# Reading a Nanobody Interface on a ChrR Cupin-Like Protein, Swap by Swap

The nanobody covers a mostly greasy strand surface on the target, the ChrR cupin-like domain protein from Burkholderiaceae. W25, A26, P27, L29 and W39 form its water-shy part. Beside them lies the G32-T33-R34 loop, and acidic D45 sits near another edge. Cupin domains are built around a barrel of β-strands.

Every structure and binding outcome here comes from computation; none was measured in a laboratory.

Target sequence: MTHKDIAIHEANAGRRLHTIEEHAWAPMLIEGTRHPGFWIIPIVDDESGAWTSYWMRLDAGAKSLFHTHASTELLFVMDGIYTDQDGTDFSPRQAVTYPAGTSHWSHSREGCTVLVVTNAESTL

Starting nanobody sequence: EVQLVESGGGLVQAGGSLRLFCAASGFTVSEYAMAWLRQAPGKRREWVALIDINDDPVYADSVKDRFTISRDNAKNTVSLQMNSLKPEDTAIYFCARYYNGIARLWGQGTQVTVSS

In silico complex, binder last:
Amino acid sequence: MTHKDIAIHEANAGRRLHTIEEHAWAPMLIEGTRHPGFWIIPIVDDESGAWTSYWMRLDAGAKSLFHTHASTELLFVMDGIYTDQDGTDFSPRQAVTYPAGTSHWSHSREGCTVLVVTNAESTL
Amino acid sequence: EVQLVESGGGLVQAGGSLRLFCAASGFTVSEYAMAWLRQAPGKRREWVALIDINDDPVYADSVKDRFTISRDNAKNTVSLQMNSLKPEDTAIYFCARYYNGIARLWGQGTQVTVSS
Repeated sequence: MTHKDIAIHEANAGRRLHTIEEHAWAPMLIEGTRHPGFWIIPIVDDESGAWTSYWMRLDAGAKSLFHTHASTELLFVMDGIYTDQDGTDFSPRQAVTYPAGTSHWSHSREGCTVLVVTNAESTL
Repeated sequence: EVQLVESGGGLVQAGGSLRLFCAASGFTVSEYAMAWLRQAPGKRREWVALIDINDDPVYADSVKDRFTISRDNAKNTVSLQMNSLKPEDTAIYFCARYYNGIARLWGQGTQVTVSS
């Protein structure tokens, strides 16, 4: 295969900068119900279903519902501590992946901000 | 056929009030979280107020205690009462059917301009 057969698109055509702005946090919803203590800023909302990414903020003391990951989920801690149900803490600059089909709940005692990447929402 | 139509925008002096209305067709507003978003010149569209399927409202800090979201299921409408308006509230306001932090459907918007 030669490179002449592939259309070349400049990376800056269509690139988008995403920055956390304090007033942009919107409430996280699970099946139409507000999930208290969880806030979201969308980054990629690929309606083709390929993947989704968003910033997520947990207020101090926020706890997730028990949920099942429909797809592999990557979670990257930006700030604060994200704590899994077994008490394991994840700190800034750490990334954790959850395989599809796994289930848990999680929380943040003092609050945190994370990046989430997945191709489907977690099942609850 | 699914549609949201906003109305009630206009020019108002600072300290004044406006009420925005959102008429939905093609779906039942009580089955979804509904929201108002706004877009000021040169800024991204941002969330302002949301009412979930249990009629629990939540507000952005910038409008808390000044704005009230409500839903009229008999008329299939959502409204936003805006009191104590400030120049920084100037924006195009959109009604949205909201899902997990993402607006999936919105109307054409209604302009609100607050003069100082």

In the starting model, the binder's W47 and L50 cover the greasy strands, D52 and I53 meet the G32-R34 loop, and Y98 rests on L29. Each round tests its swaps on the best design so far. Try answering each question before reading on.

## Round 1: R104K

The binder's R104, in CDR3, forms a salt bridge with the target's D45. The swap keeps the positive charge but changes the side chain carrying it.

Where does the R104K variant stand relative to the best design so far in binding the target?

Prediction: ahead of it, so K104 is carried forward. K104 only grazes D46, while binder Y98 gains contact with P27 and N100 hydrogen-bonds to the backbone of L29. A positive charge plausibly still suits this acidic edge, but the contacts don't settle why lysine does better than arginine.

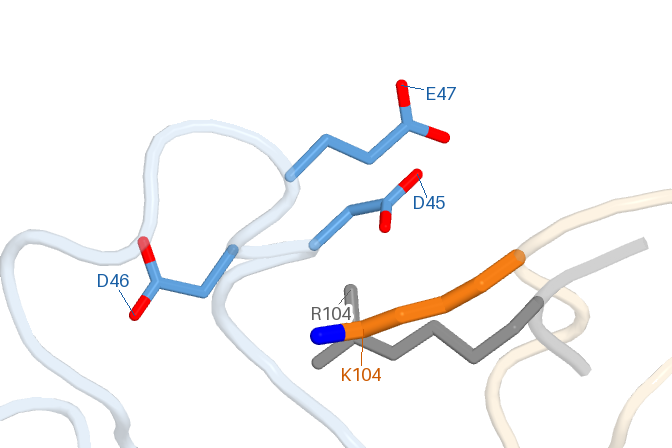
Close-up of R104K with target residues D45, D46 and E47; the old side chain is gray, the new one orange and the target's residues blue. These views use one predicted model apiece and draw its polar contacts as dashes; the text follows the consensus of the predictions, so the two can differ.

## Round 2: D52N, I53K and Y98V

The binder's D52 packs against T33 and hydrogen-bonds to the backbone of R34. I53 pairs backbone to backbone with G32, and Y98 lies across A26, P27 and L29.

Would D52N, I53K and Y98V together be a step backward for this binder?

Prediction: yes, binding worsens by a wide margin, and the best design so far stays. The model finds no trustworthy placement for this variant, so its new contacts can't be read. Losing the aspartate's charge and the tyrosine's ring may both hurt, but this round can't divide the blame.

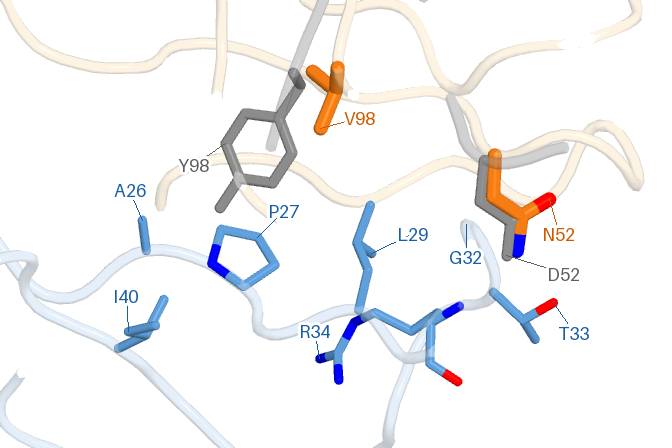
Close-up of Y98V and D52N, the variant laid onto the earlier design's pose, with target residues including P27, L29, T33 and R34.

## Round 3: N54K, N100G and G101H

Binder N54 hydrogen-bonds to T33. N100 packs on M28, L29 and I40 and bonds to the backbone of L29, while G101 makes only slight contact with the strands.

If the binder carried N54K, N100G and G101H, would its binding to the target get stronger?

Prediction: no, it would weaken, and the trio is dropped. H101 now packs on M28 and Y54 and bonds to the backbone of L29, but G100 has little grip, the binder shifts, and Y98 loses P27. One inference is that the new histidine contacts don't repay those losses.

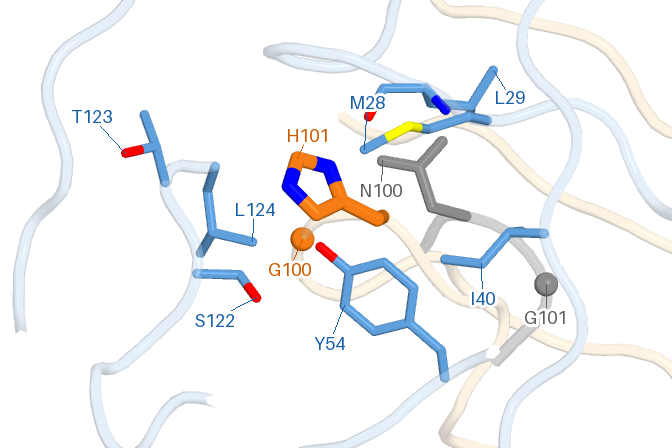
Close-up of N100G and G101H, the old binder laid onto the new pose, with target residues including M28, L29, I40 and Y54.

## Round 4: Y99L, N100Y and I102E

Binder Y99 has no steady contact with the target. N100 holds M28, L29 and I40, and I102 packs on P42.

Do Y99L, N100Y and I102E make this binder a better binder?

Prediction: no, a worse one; the best design so far stands. Y100 finds no steady contact, and Y98 lets go of P27. E102 still packs on P42 but sits near D45, where two negative charges should repel. That is a likely contributor, though the three swaps can't be separated.

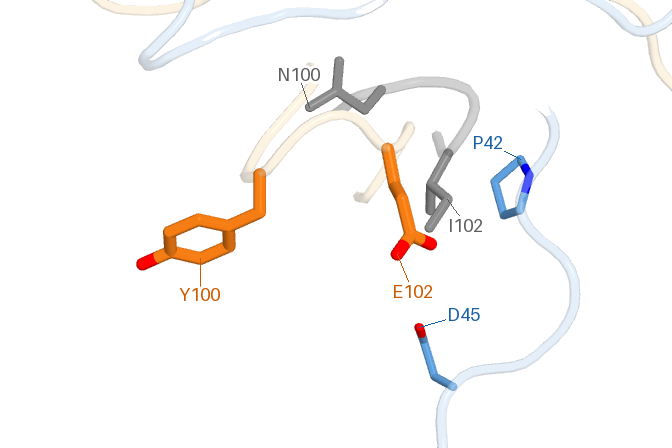
Close-up of N100Y and I102E, the old binder laid onto the new pose, with target residues P42 and D45.

## Round 5: I53W, Y99R and N100S

Binder I53 packs on G32 and pairs with its backbone. Y99 touches nothing steadily, and N100 again holds M28, L29 and I40.

Does the I53W, Y99R and N100S variant enhance binding of the binder to the target?

Prediction: no, it reduces binding, and none of the three is kept. Yet W53 reaches E31, G32 and T33 with additional packing and hydrogen bonds, and S100 keeps its bond to the backbone of L29. The contacts don't explain the drop: more contact is not automatically better.

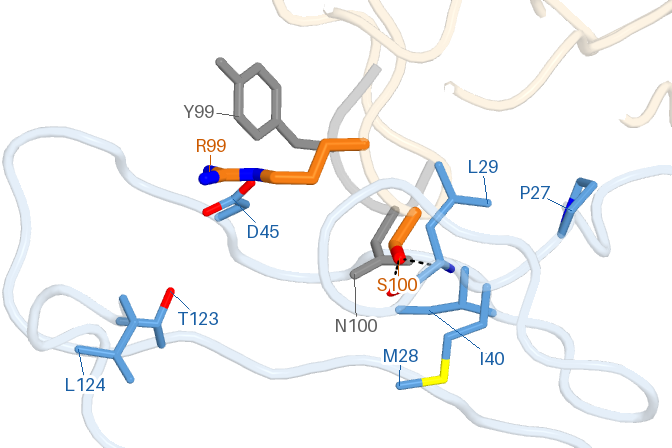
Close-up of N100S and Y99R, with target residues including M28, L29, I40 and D45.

## Round 6: G101Y

Binder G101 has no side chain to offer and only grazes A26, I40 and P42. This swap puts a large aromatic ring there.

Is binding to the target preserved, improved, or reduced following G101Y?

Prediction: reduced, so G101 remains in the best design so far. Y101 packs on I40, T52 and Y54 and hydrogen-bonds to T52. Meanwhile Y98 loses its packing on P27, and N100 loses M28 and its bond to L29. The bulky ring may disturb its neighbors in CDR3.

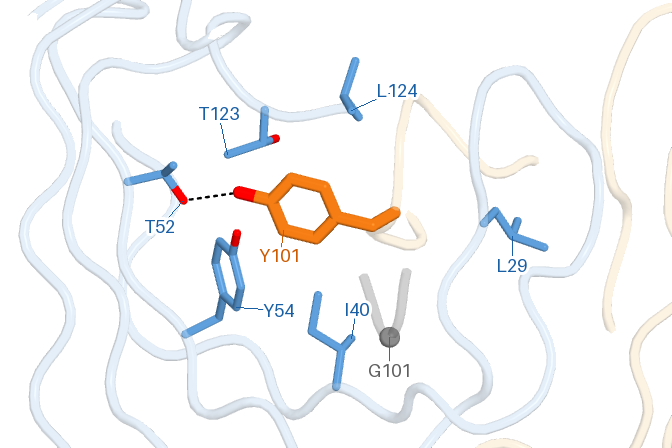
Close-up of G101Y, the old binder laid onto the new pose, with target residues including I40, T52 and Y54.

## Round 7: N100S

Here N100, which touches M28, L29 and I40, is swapped alone for a smaller polar residue.

Where does the N100S variant stand relative to the best design so far in binding the target?

Prediction: level with it, so N100 stays. S100 keeps L29, including the bond to its backbone, but gives up M28 and I40. The retained polar contact may be enough. This also suggests that the loss in round 5 came from I53W, Y99R or the combination, rather than from N100S alone.

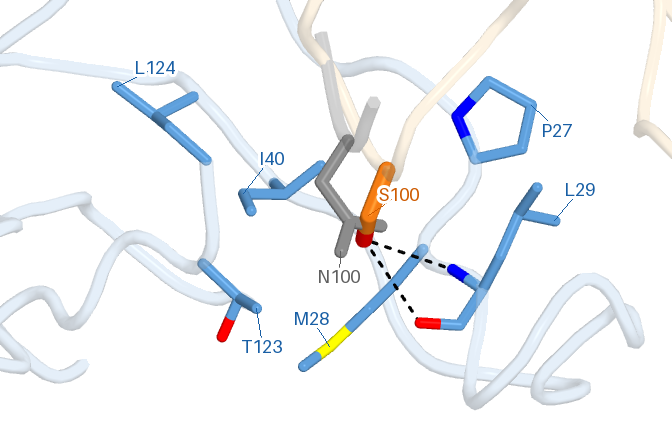
Close-up of N100S, with target residues including M28, L29 and I40.

## Round 8: A33G, G101Y and I102F

Binder A33, in CDR1, lightly touches L29 and G32. G101 grazes the strands, and I102 packs on P42.

Would A33G, G101Y and I102F together be a step backward for this binder?

Prediction: no, a step forward, and all three join the best design so far. Y101 packs on M28, I40 and Y54 and pairs with the backbone of L29, while F102 spreads over I40, P42, T52 and Y54. Two aromatic rings plausibly suit this greasy surface. Since G101Y alone was predicted to hurt, its companions seem to matter.

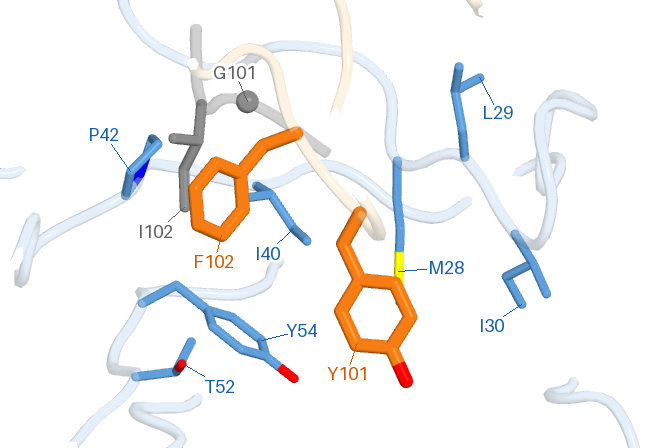
Close-up of G101Y and I102F, the old binder laid onto the new pose, with target residues including M28, I40, P42 and Y54.

## Round 9: I53T, V58T and Y101L

Binder I53 pairs with G32, V58 packs on P27 and R34, and Y101 covers M28, I40 and Y54.

If the binder carried I53T, V58T and Y101L, would its binding to the target get stronger?

Prediction: no, it would weaken instead, and the earlier residues stay. T53 holds G32 and T58 keeps P27, but L101 loses I40 and the backbone pairing with L29. Replacing an aromatic ring with a smaller greasy chain may contribute, though the round doesn't isolate it.

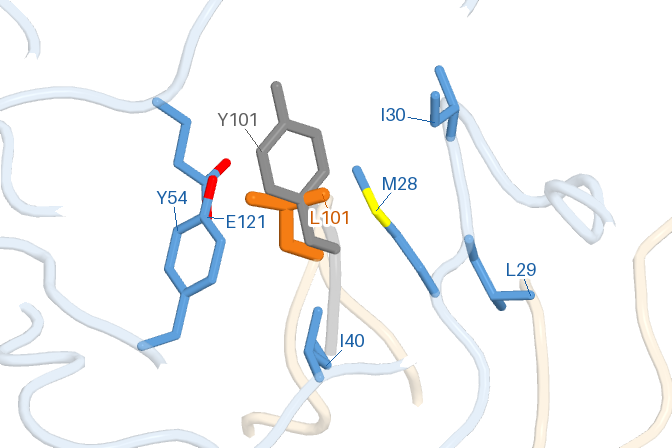
Close-up of Y101L, with target residues including M28, L29, I40 and Y54.

## Round 10: V58T, Y99S and N100G

Binder V58 packs on P27 and R34. Y99 has no steady contact, and N100 now only brushes L29.

Do V58T, Y99S and N100G make this binder a better binder?

Prediction: yes, they do, and the set is carried forward. T58 keeps P27 but loses R34. Y101 now packs on E121, its backbone bonds to E121, and its side chain bonds to the backbone of S122. Smaller neighbors in CDR3 may let Y101 settle better, but no single swap earns the credit.

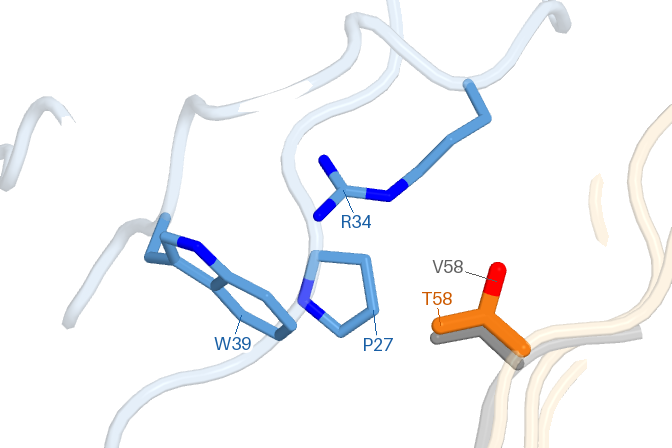
Close-up of V58T, with target residues P27, R34 and W39.

## Round 11: D52Q

Binder D52 packs on T33 and bonds to the backbone of R34. Glutamine is longer and has no charge.

Does the D52Q variant enhance binding of the binder to the target?

Prediction: no, it reduces binding sharply, and D52 stays. Q52 still bonds to the backbone of R34 and packs on that residue, but T33 is lost. N54 also lets go of T33, and T58 of P27. The missing negative charge beside positive R34 is a plausible reason.

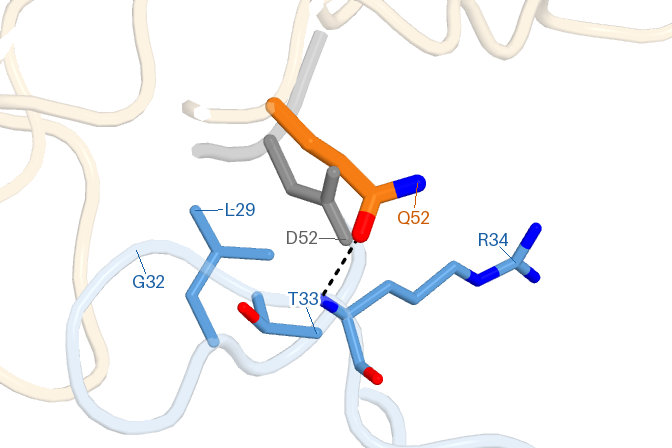
Close-up of D52Q, with target residues L29, G32, T33 and R34.

## Round 12: G33M, S99T and Y101V

Binder G33 lightly touches L29, and S99 sits near E121. Y101 packs across M28, I30, I40, Y54 and E121.

Is binding to the target preserved, improved, or reduced following G33M, S99T and Y101V?

Prediction: reduced, by a large margin; the best design so far is unchanged. No dependable placement emerges, so new contacts can't be described. Valine removes the broad ring at 101, a likely cost, but added bulk at 33 could matter too.

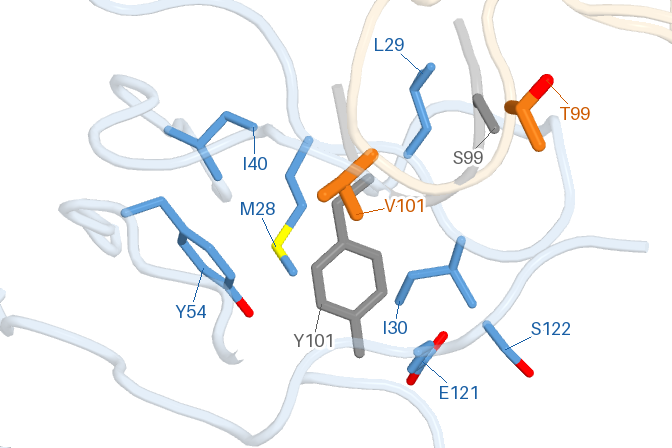
Close-up of Y101V and S99T, with target residues including M28, I40, Y54 and E121.

## Round 13: G33K, L50D and Y98G

Binder G33 brushes L29, L50 packs on P27 and L29, and Y98 packs on L29 while bonding to the backbone of P27.

Where does the G33K, L50D and Y98G variant stand relative to the best design so far in binding the target?

Prediction: far behind it, so all three are set aside. Again the model gives no reliable placement. L50D puts a charge where a greasy side chain met greasy residues, a probable penalty, but the other swaps may share the blame.

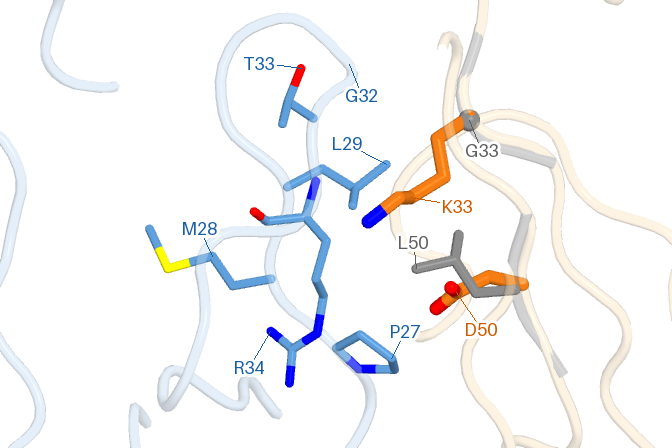
Close-up of L50D and G33K, the variant laid onto the earlier design's pose, with target residues including P27, L29, G32 and R34.

## Round 14: D52N, G100L and Y101R

Binder D52 holds T33 and the backbone of R34, G100 skims L29 and E121, and Y101 spans the strands and E121.

Would D52N, G100L and Y101R together be a step backward for this binder?

Prediction: yes, binding becomes far worse, and the best design so far stays. N52 keeps only faint contact with G32 and R34. R101 still packs on M28, I40 and Y54 but loses E121 and S122. Losing the charge at 52 is again a plausible factor, not an isolated cause.

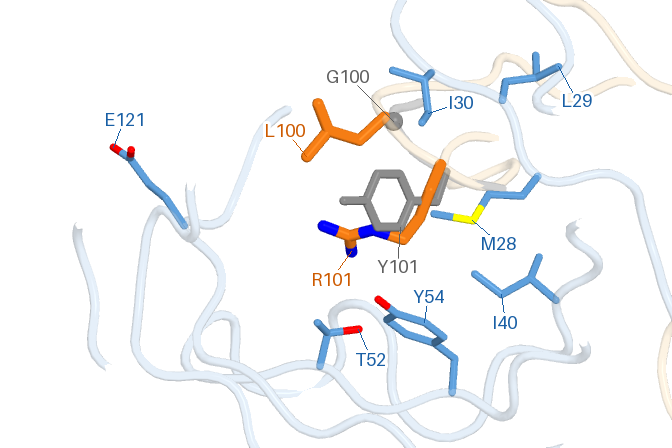
Close-up of Y101R and G100L, with target residues including M28, I40, Y54 and E121.

## Round 15: Y101F

Binder Y101 packs on M28, I30, I40, Y54 and E121, and its side chain bonds to the backbone of S122. Phenylalanine keeps the ring but drops the hydroxyl.

If the binder carried Y101F, would its binding to the target get stronger?

Prediction: no, binding would stay about the same, so Y101 is kept. F101 still covers M28, I30, I40 and Y54 and pairs with the backbone of L29, but loses its E121 and S122 contacts. The ring seems to matter more than the hydroxyl.

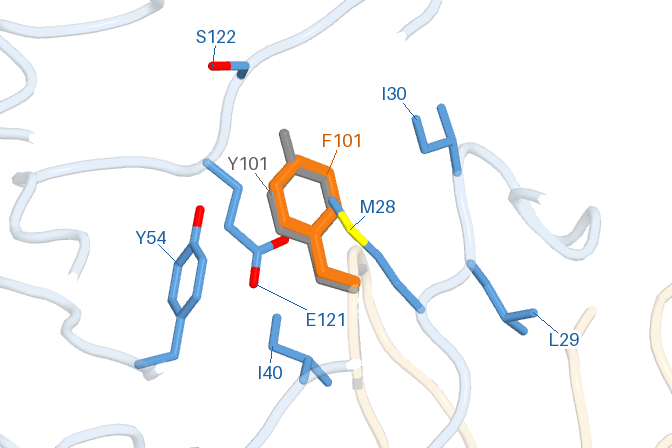
Close-up of Y101F, with target residues including M28, I40, Y54, E121 and S122.

## Round 16: S99A, G100F and F102V

Binder S99 and G100 make slight contact near E121, while F102 packs on I40, P42 and D45.

Do S99A, G100F and F102V make this binder a better binder?

Prediction: no, a worse one, and the swaps are not kept. F100 packs on T123, but V102 retains only I40, and Y101 loses E121. The smaller side chain at 102 covers less of the target, one likely contributor among three swaps.

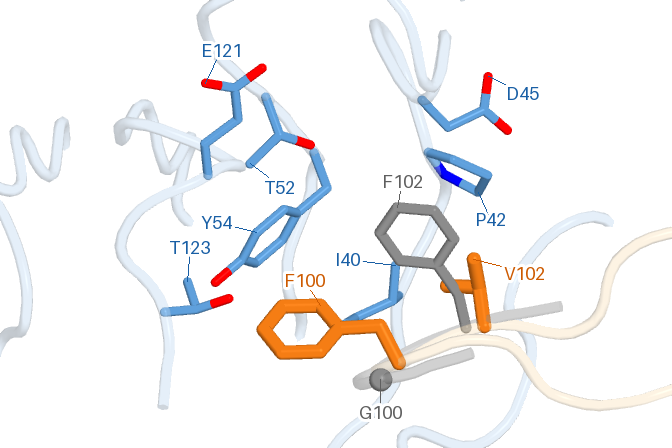
Close-up of F102V and G100F, with target residues including I40, P42, D45 and T123.

## The overall best design

The overall best is the design from round 10. It combines R104K, A33G, G101Y, I102F, V58T, Y99S and N100G, and is predicted to bind far better than the start.

Final nanobody sequence: EVQLVESGGGLVQAGGSLRLFCAASGFTVSEYGMAWLRQAPGKRREWVALIDINDDPTYADSVKDRFTISRDNAKNTVSLQMNSLKPEDTAIYFCARYSGYFAKLWGQGTQVTVSS

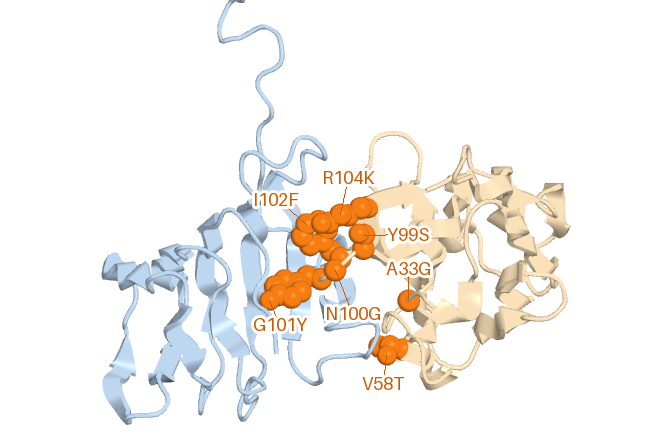
The whole final complex, with the target pale blue, the binder pale orange, and the side chains that differ from the start shown as orange spheres.

## What this target wants from a binder

The predictions favor greasy contact with the strands. W47 and L50 cover P27 and its neighbors, and Y98 adds a ring over L29. Sets that removed Y98's ring did badly, as did the one that charged position 50, but none isolates its effect.

At 101, they favor an aromatic ring in the right surroundings: tyrosine and phenylalanine perform alike in the final setting, although tyrosine alone hurt earlier. Phenylalanine at 102 is part of the best design and reaches I40 and P42; avoid a negative charge there, close to D45.

Position 52 has the clearest polar demand. Keep aspartate beside T33 and R34: glutamine alone is predicted to be very costly, and both sets containing asparagine also fail. At 53, isoleucine's modest contact with G32 is a safer choice than tryptophan's larger one, though that swap was never tested alone.

Small residues at 33, 99 and 100 belong to the best combination, and lysine at 104 suits the acidic edge near D45 and E121. Above all, judge a swap by what its neighbors keep, not only by the contacts it adds.